The target was an EthD domain-containing protein.

Target sequence: MTVNATVLYPTEADATFDLDYYLKTHMPLVSKNWSKYGLKSWQVIQYQTAPDGSKPYNIGALLTWESADGLKNALAGEEAATVFGDVPNFSNKSPIFIAGDIVGTS

Starting nanobody, numbered sequentially rather than by an antibody scheme: EVQLVESGGGLVQPGRSLTLSCAASGFLNKFFIYGWYRQAPGKQRELVAAISDGGINYADSVKGRFTISRDNAKNSIYLQMNSLRPEDTALYYCARTFDGLPPDFAVWGQGTQVTVSS

Folding the sequences together gives this model.
């Protein structure tokens, strides 16, 4: 069953995020290192302020994986150190990382 | 594959101390949560202590007796266990986890046995 991994970077007063680096360097690095584990695609979202004035997250990445086992193997692999070790090059905040089965599509 | 290797377990008398060590095969990273879990025979695995950039968390049963620490230079996580009780007898596991992910996505060590008895 295909799964989604979602990475969210918070909106905070002192938060910085280099979107150009993320798109041109980090996400290609992610694809290079994790495609062998079944990473199929990614989408990067720059969030807007919600109608209530809140914006809990600034940037999100949606990663589609062939299987939960693939994601599990990627996180346990040696490449995870390279992928997560790159975070300081574009973000001064730790992301939230969540995952789940894709249970519906159009 | 990232590996976690526990050591320092053994047989000790009640009231004594032990230090458990967990050596990671790669660099510790602030993105991860590192922790100690334990499983006694016939019981579910339970969290003992966790350390991350967000802070330290202890199970109520070990507060004031156990201390978790991290040494990034040595790629190691430690559990100082003081005032040990027979109830602390268990197989102790080191784990690397992610905030928001279930235990199925954790990396686990093989475990080190701690036995507290007279």
């Amino acid at each position: 069953m295909t799964v989604n991994a979602t990475v969210l970077y918070p909106t905070e007063a002192d938060a910085t995020f280099d979107l150009d680096y993320y798109l041109k360097t980090h996400m290609p690095l992610v694809s290079k290192n994790w495609s062998k584990y079944g990473l199929k695609s990614w989408q990067v979202i720059q969030y807007q302020t919600a109608p209530d004035g809140s914006k809990p997250y600034n940037i999100g990445a949606l990663l589609t994986w062939e299987s939960a086992d693939g994601l599990k193997n990627a996180l346990a692999g040696e490449e995870a150190a390279t992928v997560f070790g790159d975070v300081p090059n574009f973000s001064n905040k730790s992301p939230i990382f969540i995952a789940g089965d894709i249970v519906g599509t159009s | 594959e990232v590996q976690l290797v526990e050591s320092g377990g053994g047989l000790v008398q009640p009231g004594r101390s032990l230090t458990l060590s967990c050596a990671a095969s790669g660099f510790l990273n602030k993105f991860f949560i590192y922790g100690w879990y334990r499983q006694a025979p016939g019981k579910q695995r339970e969290l003992v202590a966790a350390i991350s950039d967000g802070g330290i968390n202890y199970a109520d049963s070990v507060k004031g007796r156990f201390t978790i620490s991290r040494d990034n230079a040595k790629n190691s996580i430690y559990l100082q266990m003081n005032s040990l009780r027979p109830e602390d007898t268990a197989l102790y596991y080191c784990a690397r986890t992610f905030d928001g992910l279930p235990p199925d996505f954790a990396v686990w060590g093989q475990g080190t046995q701690v036995t507290v008895s007279s």

All structures and binding effects described here were computed, not measured in a laboratory.

## Step 1: D99→S

D99, in the binder's CDR3, only grazed target F97. With D99→S in place, the binder was predicted to bind about as well, so the starting design remained the template. Serine made the same marginal contact, suggesting that the carboxylate had contributed little.

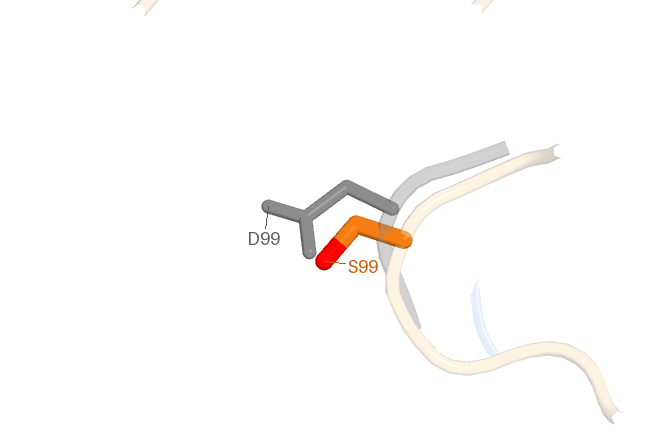
D99→S, with the old side chain gray and the new one orange; target residues, blue in close-ups, are too distant to appear here. The close-ups each come from a single predicted structure, whose polar contacts are dashed; the text goes by what most predictions agree on, which may be fewer bonds.

## Step 2: L101→Y

L101 in CDR3 lay against the target strand formed by F97, I98 and A99. The model classed L101→Y as affinity-reducing, and leucine stayed. Tyrosine could not be placed reliably; its rigid ring may have been too bulky for the site.

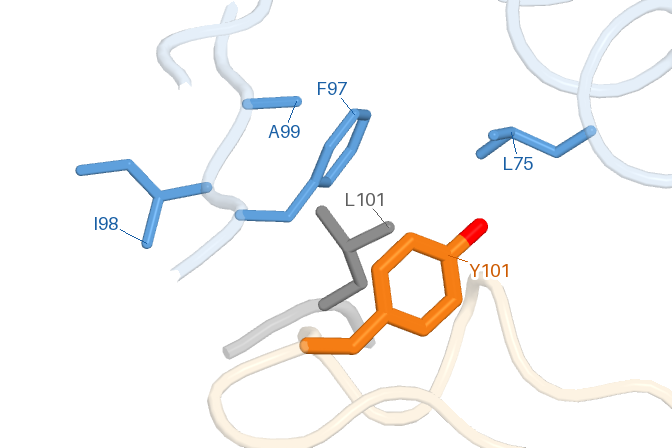
L101→Y beside target L75, F97, I98 and A99.

## Step 3: F105→Y

F105 in CDR3 rested on the target's helical residues L71, K72 and L75. Given F105→Y, predicted binding rose, and this variant became the template. Tyrosine kept the same partners, its ring well suited to two leucines and the aliphatic stem of a lysine. The contacts did not explain the benefit of the hydroxyl.

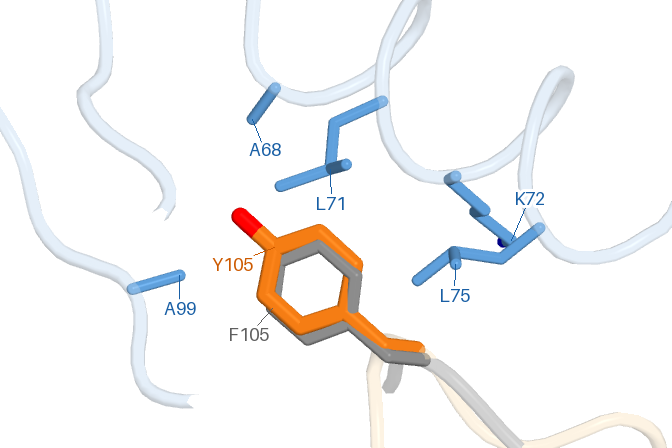
F105→Y among target A68, L71, K72, L75 and A99.

## Step 4: D104→E

D104 in CDR3 made only glancing contact with target K72. D104→E was an affinity-neutral change in the prediction and was not kept. Glutamate, though longer, still just brushed K72. Binder D99 and L101 gained main-chain hydrogen bonds to the backbone of target F97, with no evident net benefit.

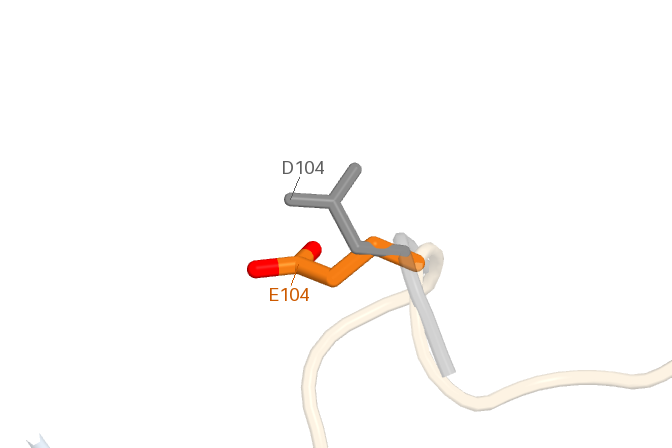
D104→E, with no target residue near enough to draw.

## Step 5: L101→E

L101→E put an acid where leucine met target F97, I98 and A99. With it in place, the binder was expected to bind far worse, and the template was unchanged. No dependable pose emerged. Burying a charge against these nonpolar residues would probably cost solvation while forfeiting leucine's fit.

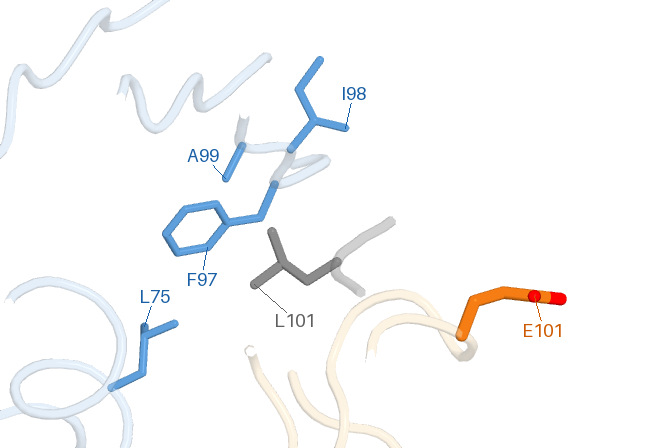
L101→E laid onto the template's pose, with target L75, F97, I98 and A99.

## Step 6: Y105→E

The binder's Y105 covered target L71, K72 and L75. Y105→E was classed as strongly affinity-reducing in the model, so tyrosine stayed. The binding mode became uncertain. Glutamate could in principle pair with K72, but that possibility apparently did not make up for losing the ring.

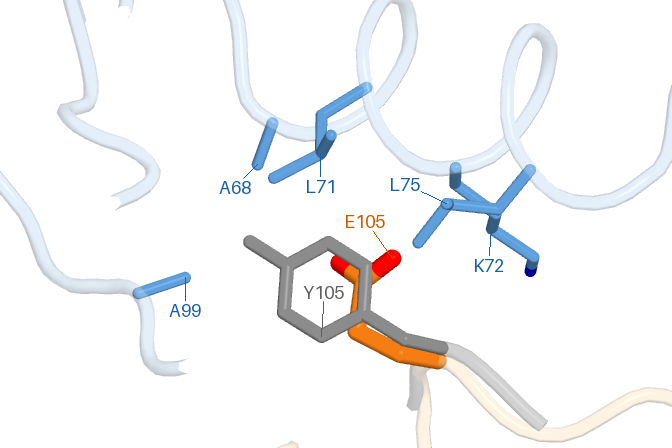
Y105→E superposed on the template's pose, with target A68, L71, K72, L75 and A99.

## Step 7: Y105→V

Y105→V exchanged the ring lying on target L71, K72 and L75 for a small, branched hydrophobic group. Predicted binding dropped steeply, and the substitution was discarded. The model settled on no clear arrangement. Hydrophobicity alone seemed insufficient, perhaps because valine could not span the same surface.

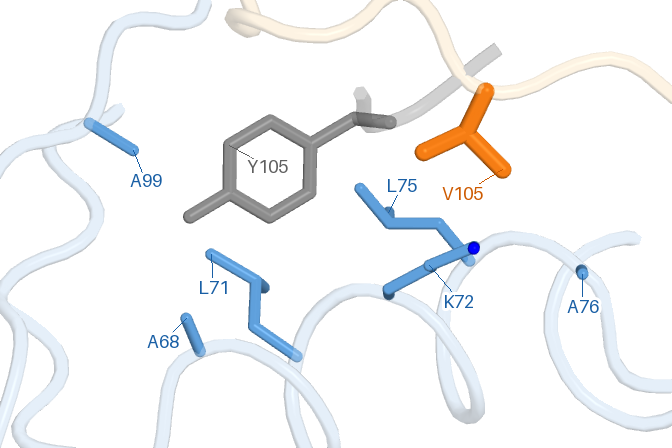
Y105→V near target A68, L71, K72, L75, A76 and A99.

## Step 8: F31→Y

F31 in CDR1 touched the target's helical F84 and V87 and its loop residues S94 and P95. F31→Y was computed to be an affinity-enhancing change and joined Y105 in the template. Tyrosine retained those partners. Its hydroxyl may have suited the partly polar edge of this patch, although no new hydrogen bond appeared to support that idea.

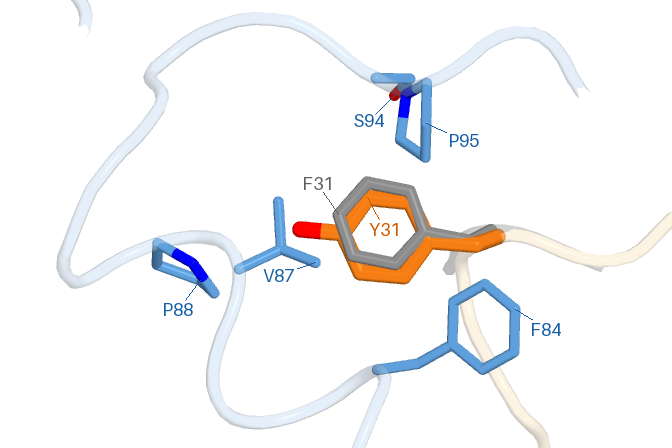
F31→Y among target F84, V87, P88, S94 and P95.

## Step 9: Y105→W

In the updated template, Y105 reached target A68 and A99 as well as L71, K72 and L75. With Y105→W in place, the binder was predicted to bind much worse, and tyrosine was retained. Tryptophan had no trustworthy placement. Taken with the earlier variants, this suggested a site sized for a single aromatic ring.

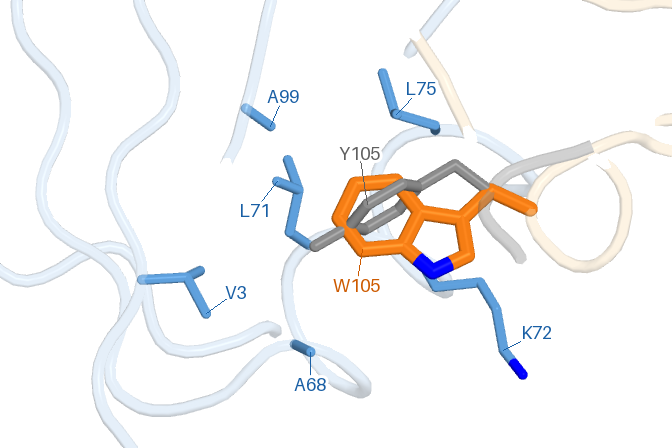
Y105→W with target V3, A68, L71, K72, L75 and A99.

## Step 10: L101→Y

L101→Y was tried again, now alongside Y31 and Y105, with leucine still lying on target F97, I98 and A99. The prediction classed it as strongly affinity-reducing, leaving the template as it was. The pose was again unresolved, so the gains elsewhere apparently could not offset a poorly fitting ring here.

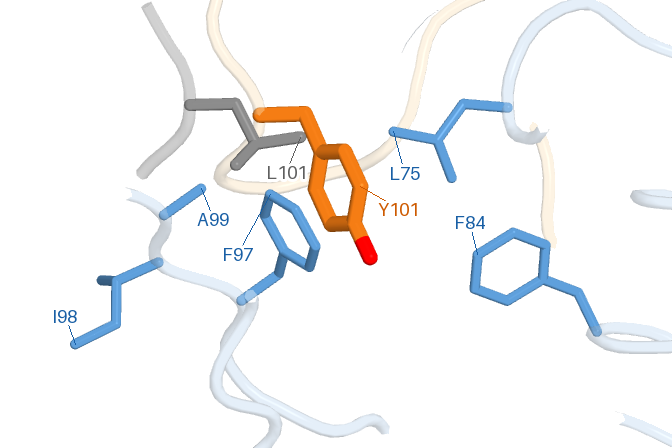
L101→Y near target L75, F84, F97, I98 and A99.

## Step 11: Y105→P

Y105→P replaced the side chain that bridged target A68, L71, K72, L75 and A99. Modelled binding fell sharply, and proline was not adopted. No reliable complex was obtained. Proline removed the aromatic surface and may also have distorted CDR3 by restricting its backbone.

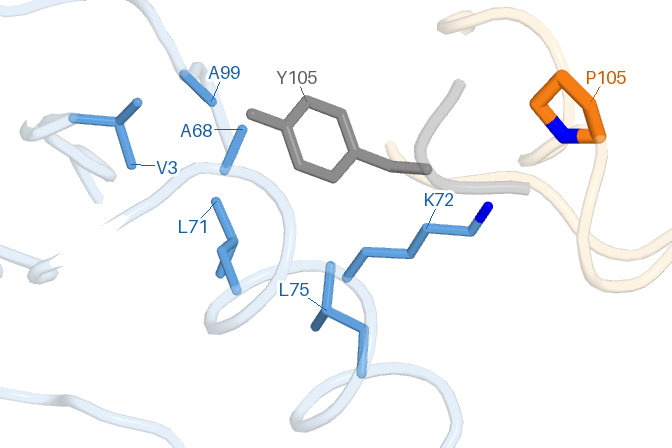
Y105→P laid onto the template's pose, with target V3, A68, L71, K72, L75 and A99.

## Step 12: F32→T

F32 in CDR1 leaned against target F84. F32→T was predicted to be a severely affinity-reducing change, so phenylalanine stayed. The variant's position on the target was uncertain. Small, polar threonine probably could not replace the packing between two rings, though F32 may also have supported the binder's own loops.

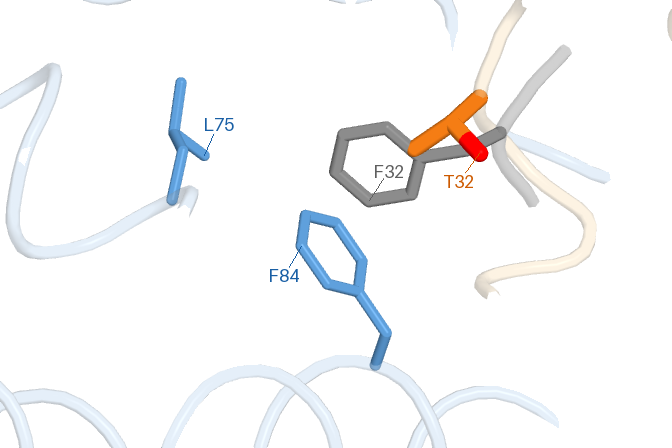
F32→T beside target L75 and F84.

## Step 13: L101→I

L101→I moved the branch point of the side chain contacting target F97, I98 and A99. With isoleucine in place, the binder was expected to bind far worse, and the template kept leucine.

Isoleucine touched target L75 and F97 but no longer I98 or A99. CDR1 contacts shifted too: binder Y31 lost target S94 and P95 and gained P88, while binder F32 gained target A80. Branching next to the backbone seemed to reseat the binder, implying that position 101 depended on shape as well as hydrophobicity.

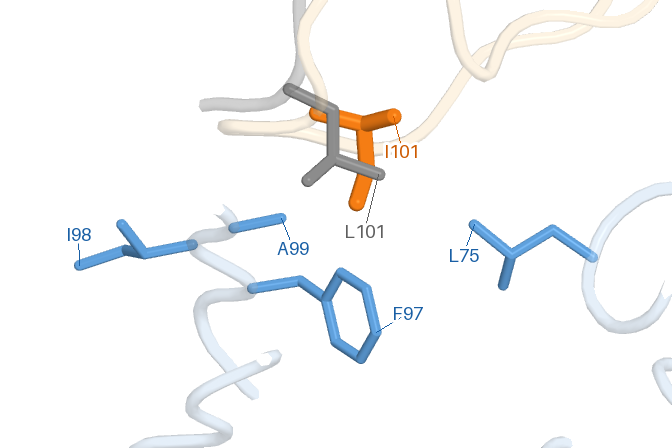
L101→I with target L75, F97, I98 and A99.

## Step 14: D104→E

D104→E was repeated on the template carrying Y31, where the aspartate still only skimmed target K72. Its computed classification was affinity-neutral, and aspartate remained. Glutamate's contact was equally slight, so the length of this side chain appeared to matter little.

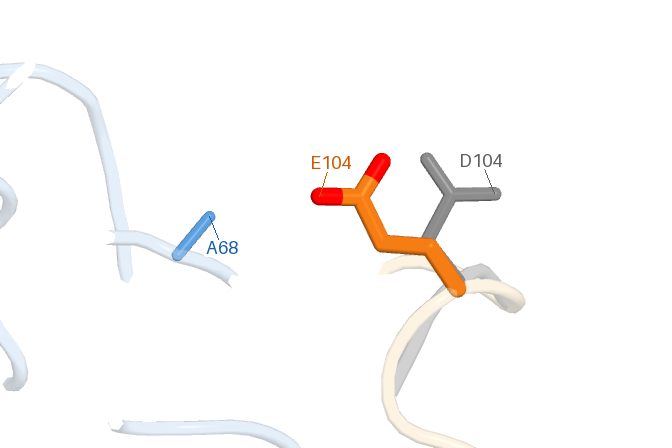
D104→E with target A68.

## Step 15: F98→V

The binder's F98, in CDR3, contacted target F84 and F97. Given F98→V, predicted binding rose, and valine entered the template. It kept the contact with F97 and gave up F84. The smaller side chain may have eased crowding among the aromatic rings, but the contacts alone did not account for the gain.

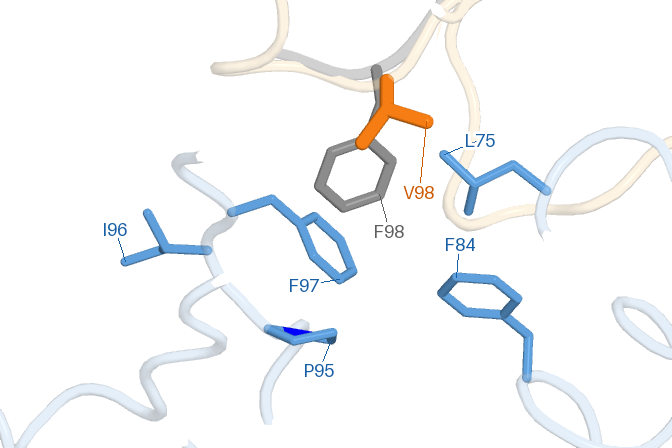
F98→V among target L75, F84, P95, I96 and F97.

## Step 16: D99→P

The binder's D99 still scarcely reached target F97. D99→P was an affinity-enhancing change in the model and was carried forward. Proline packed against F97, and binder F32 now reached that ring too. Since serine had been neutral on an earlier template, the benefit probably came from proline's nonpolar ring or its stiffening of CDR3, rather than simply from removing the charge.

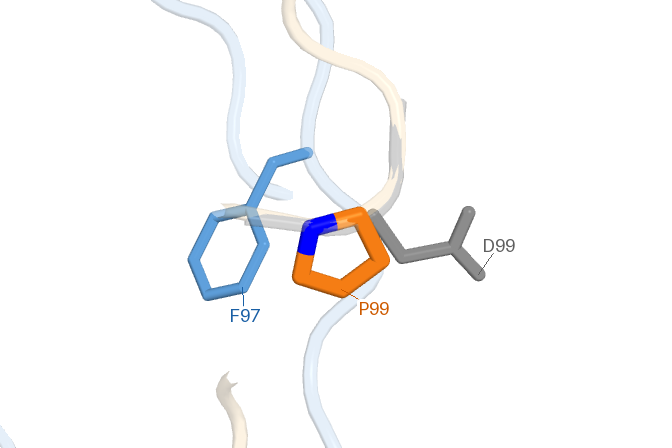
D99→P beside target F97.

## The resulting design

The highest-ranked variant combined F31→Y, F98→V, D99→P and F105→Y. It was predicted to bind far better than the starting nanobody, with a confidently modelled interface.

Final sequence: EVQLVESGGGLVQPGRSLTLSCAASGFLNKYFIYGWYRQAPGKQRELVAAISDGGINYADSVKGRFTISRDNAKNSIYLQMNSLRPEDTALYYCARTVPGLPPDYAVWGQGTQVTVSS

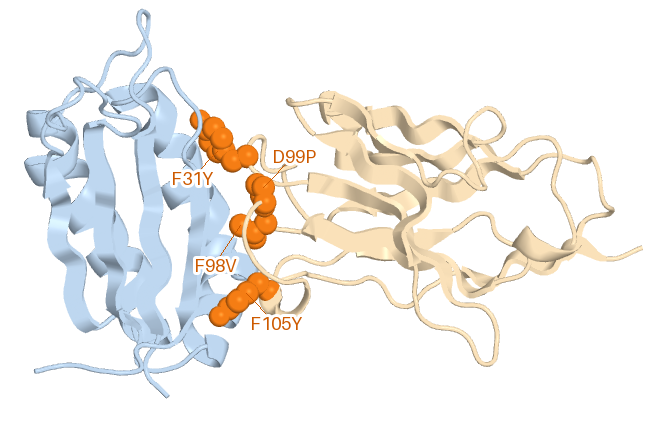
The final complex, with the target pale blue, the binder pale orange and the side chains that differ from the start as orange spheres.

## What this target wants from a binder

The predictions favored closely fitted, largely nonpolar packing from CDR3 and CDR1. Against the target helix bearing A68, L71, K72 and L75, they preferred a single aromatic ring at binder position 105, ideally tyrosine. Against the target strand from F97 to A99, they preferred leucine at 101, with valine at 98 and proline at 99 of the binder also meeting target F97. Around target F84, they favored two CDR1 aromatics, Y31 and F32.

In the final model, binder E1, V2 and V107 also engaged target A76, N29 touched target F84, and R96 hydrogen-bonded to the backbone of target L75. None of these was varied, so their preferences remained untested. Binder position 104, with its backbone hydrogen bond to target K72, accepted either acid.

The predictions argued against glutamate at 101 or 105, oversized side chains such as Y101 or W105, and replacing the rings at 32 or 105 with smaller residues. Even isoleucine could not stand in for L101, so fit appeared to count for more than chemical resemblance.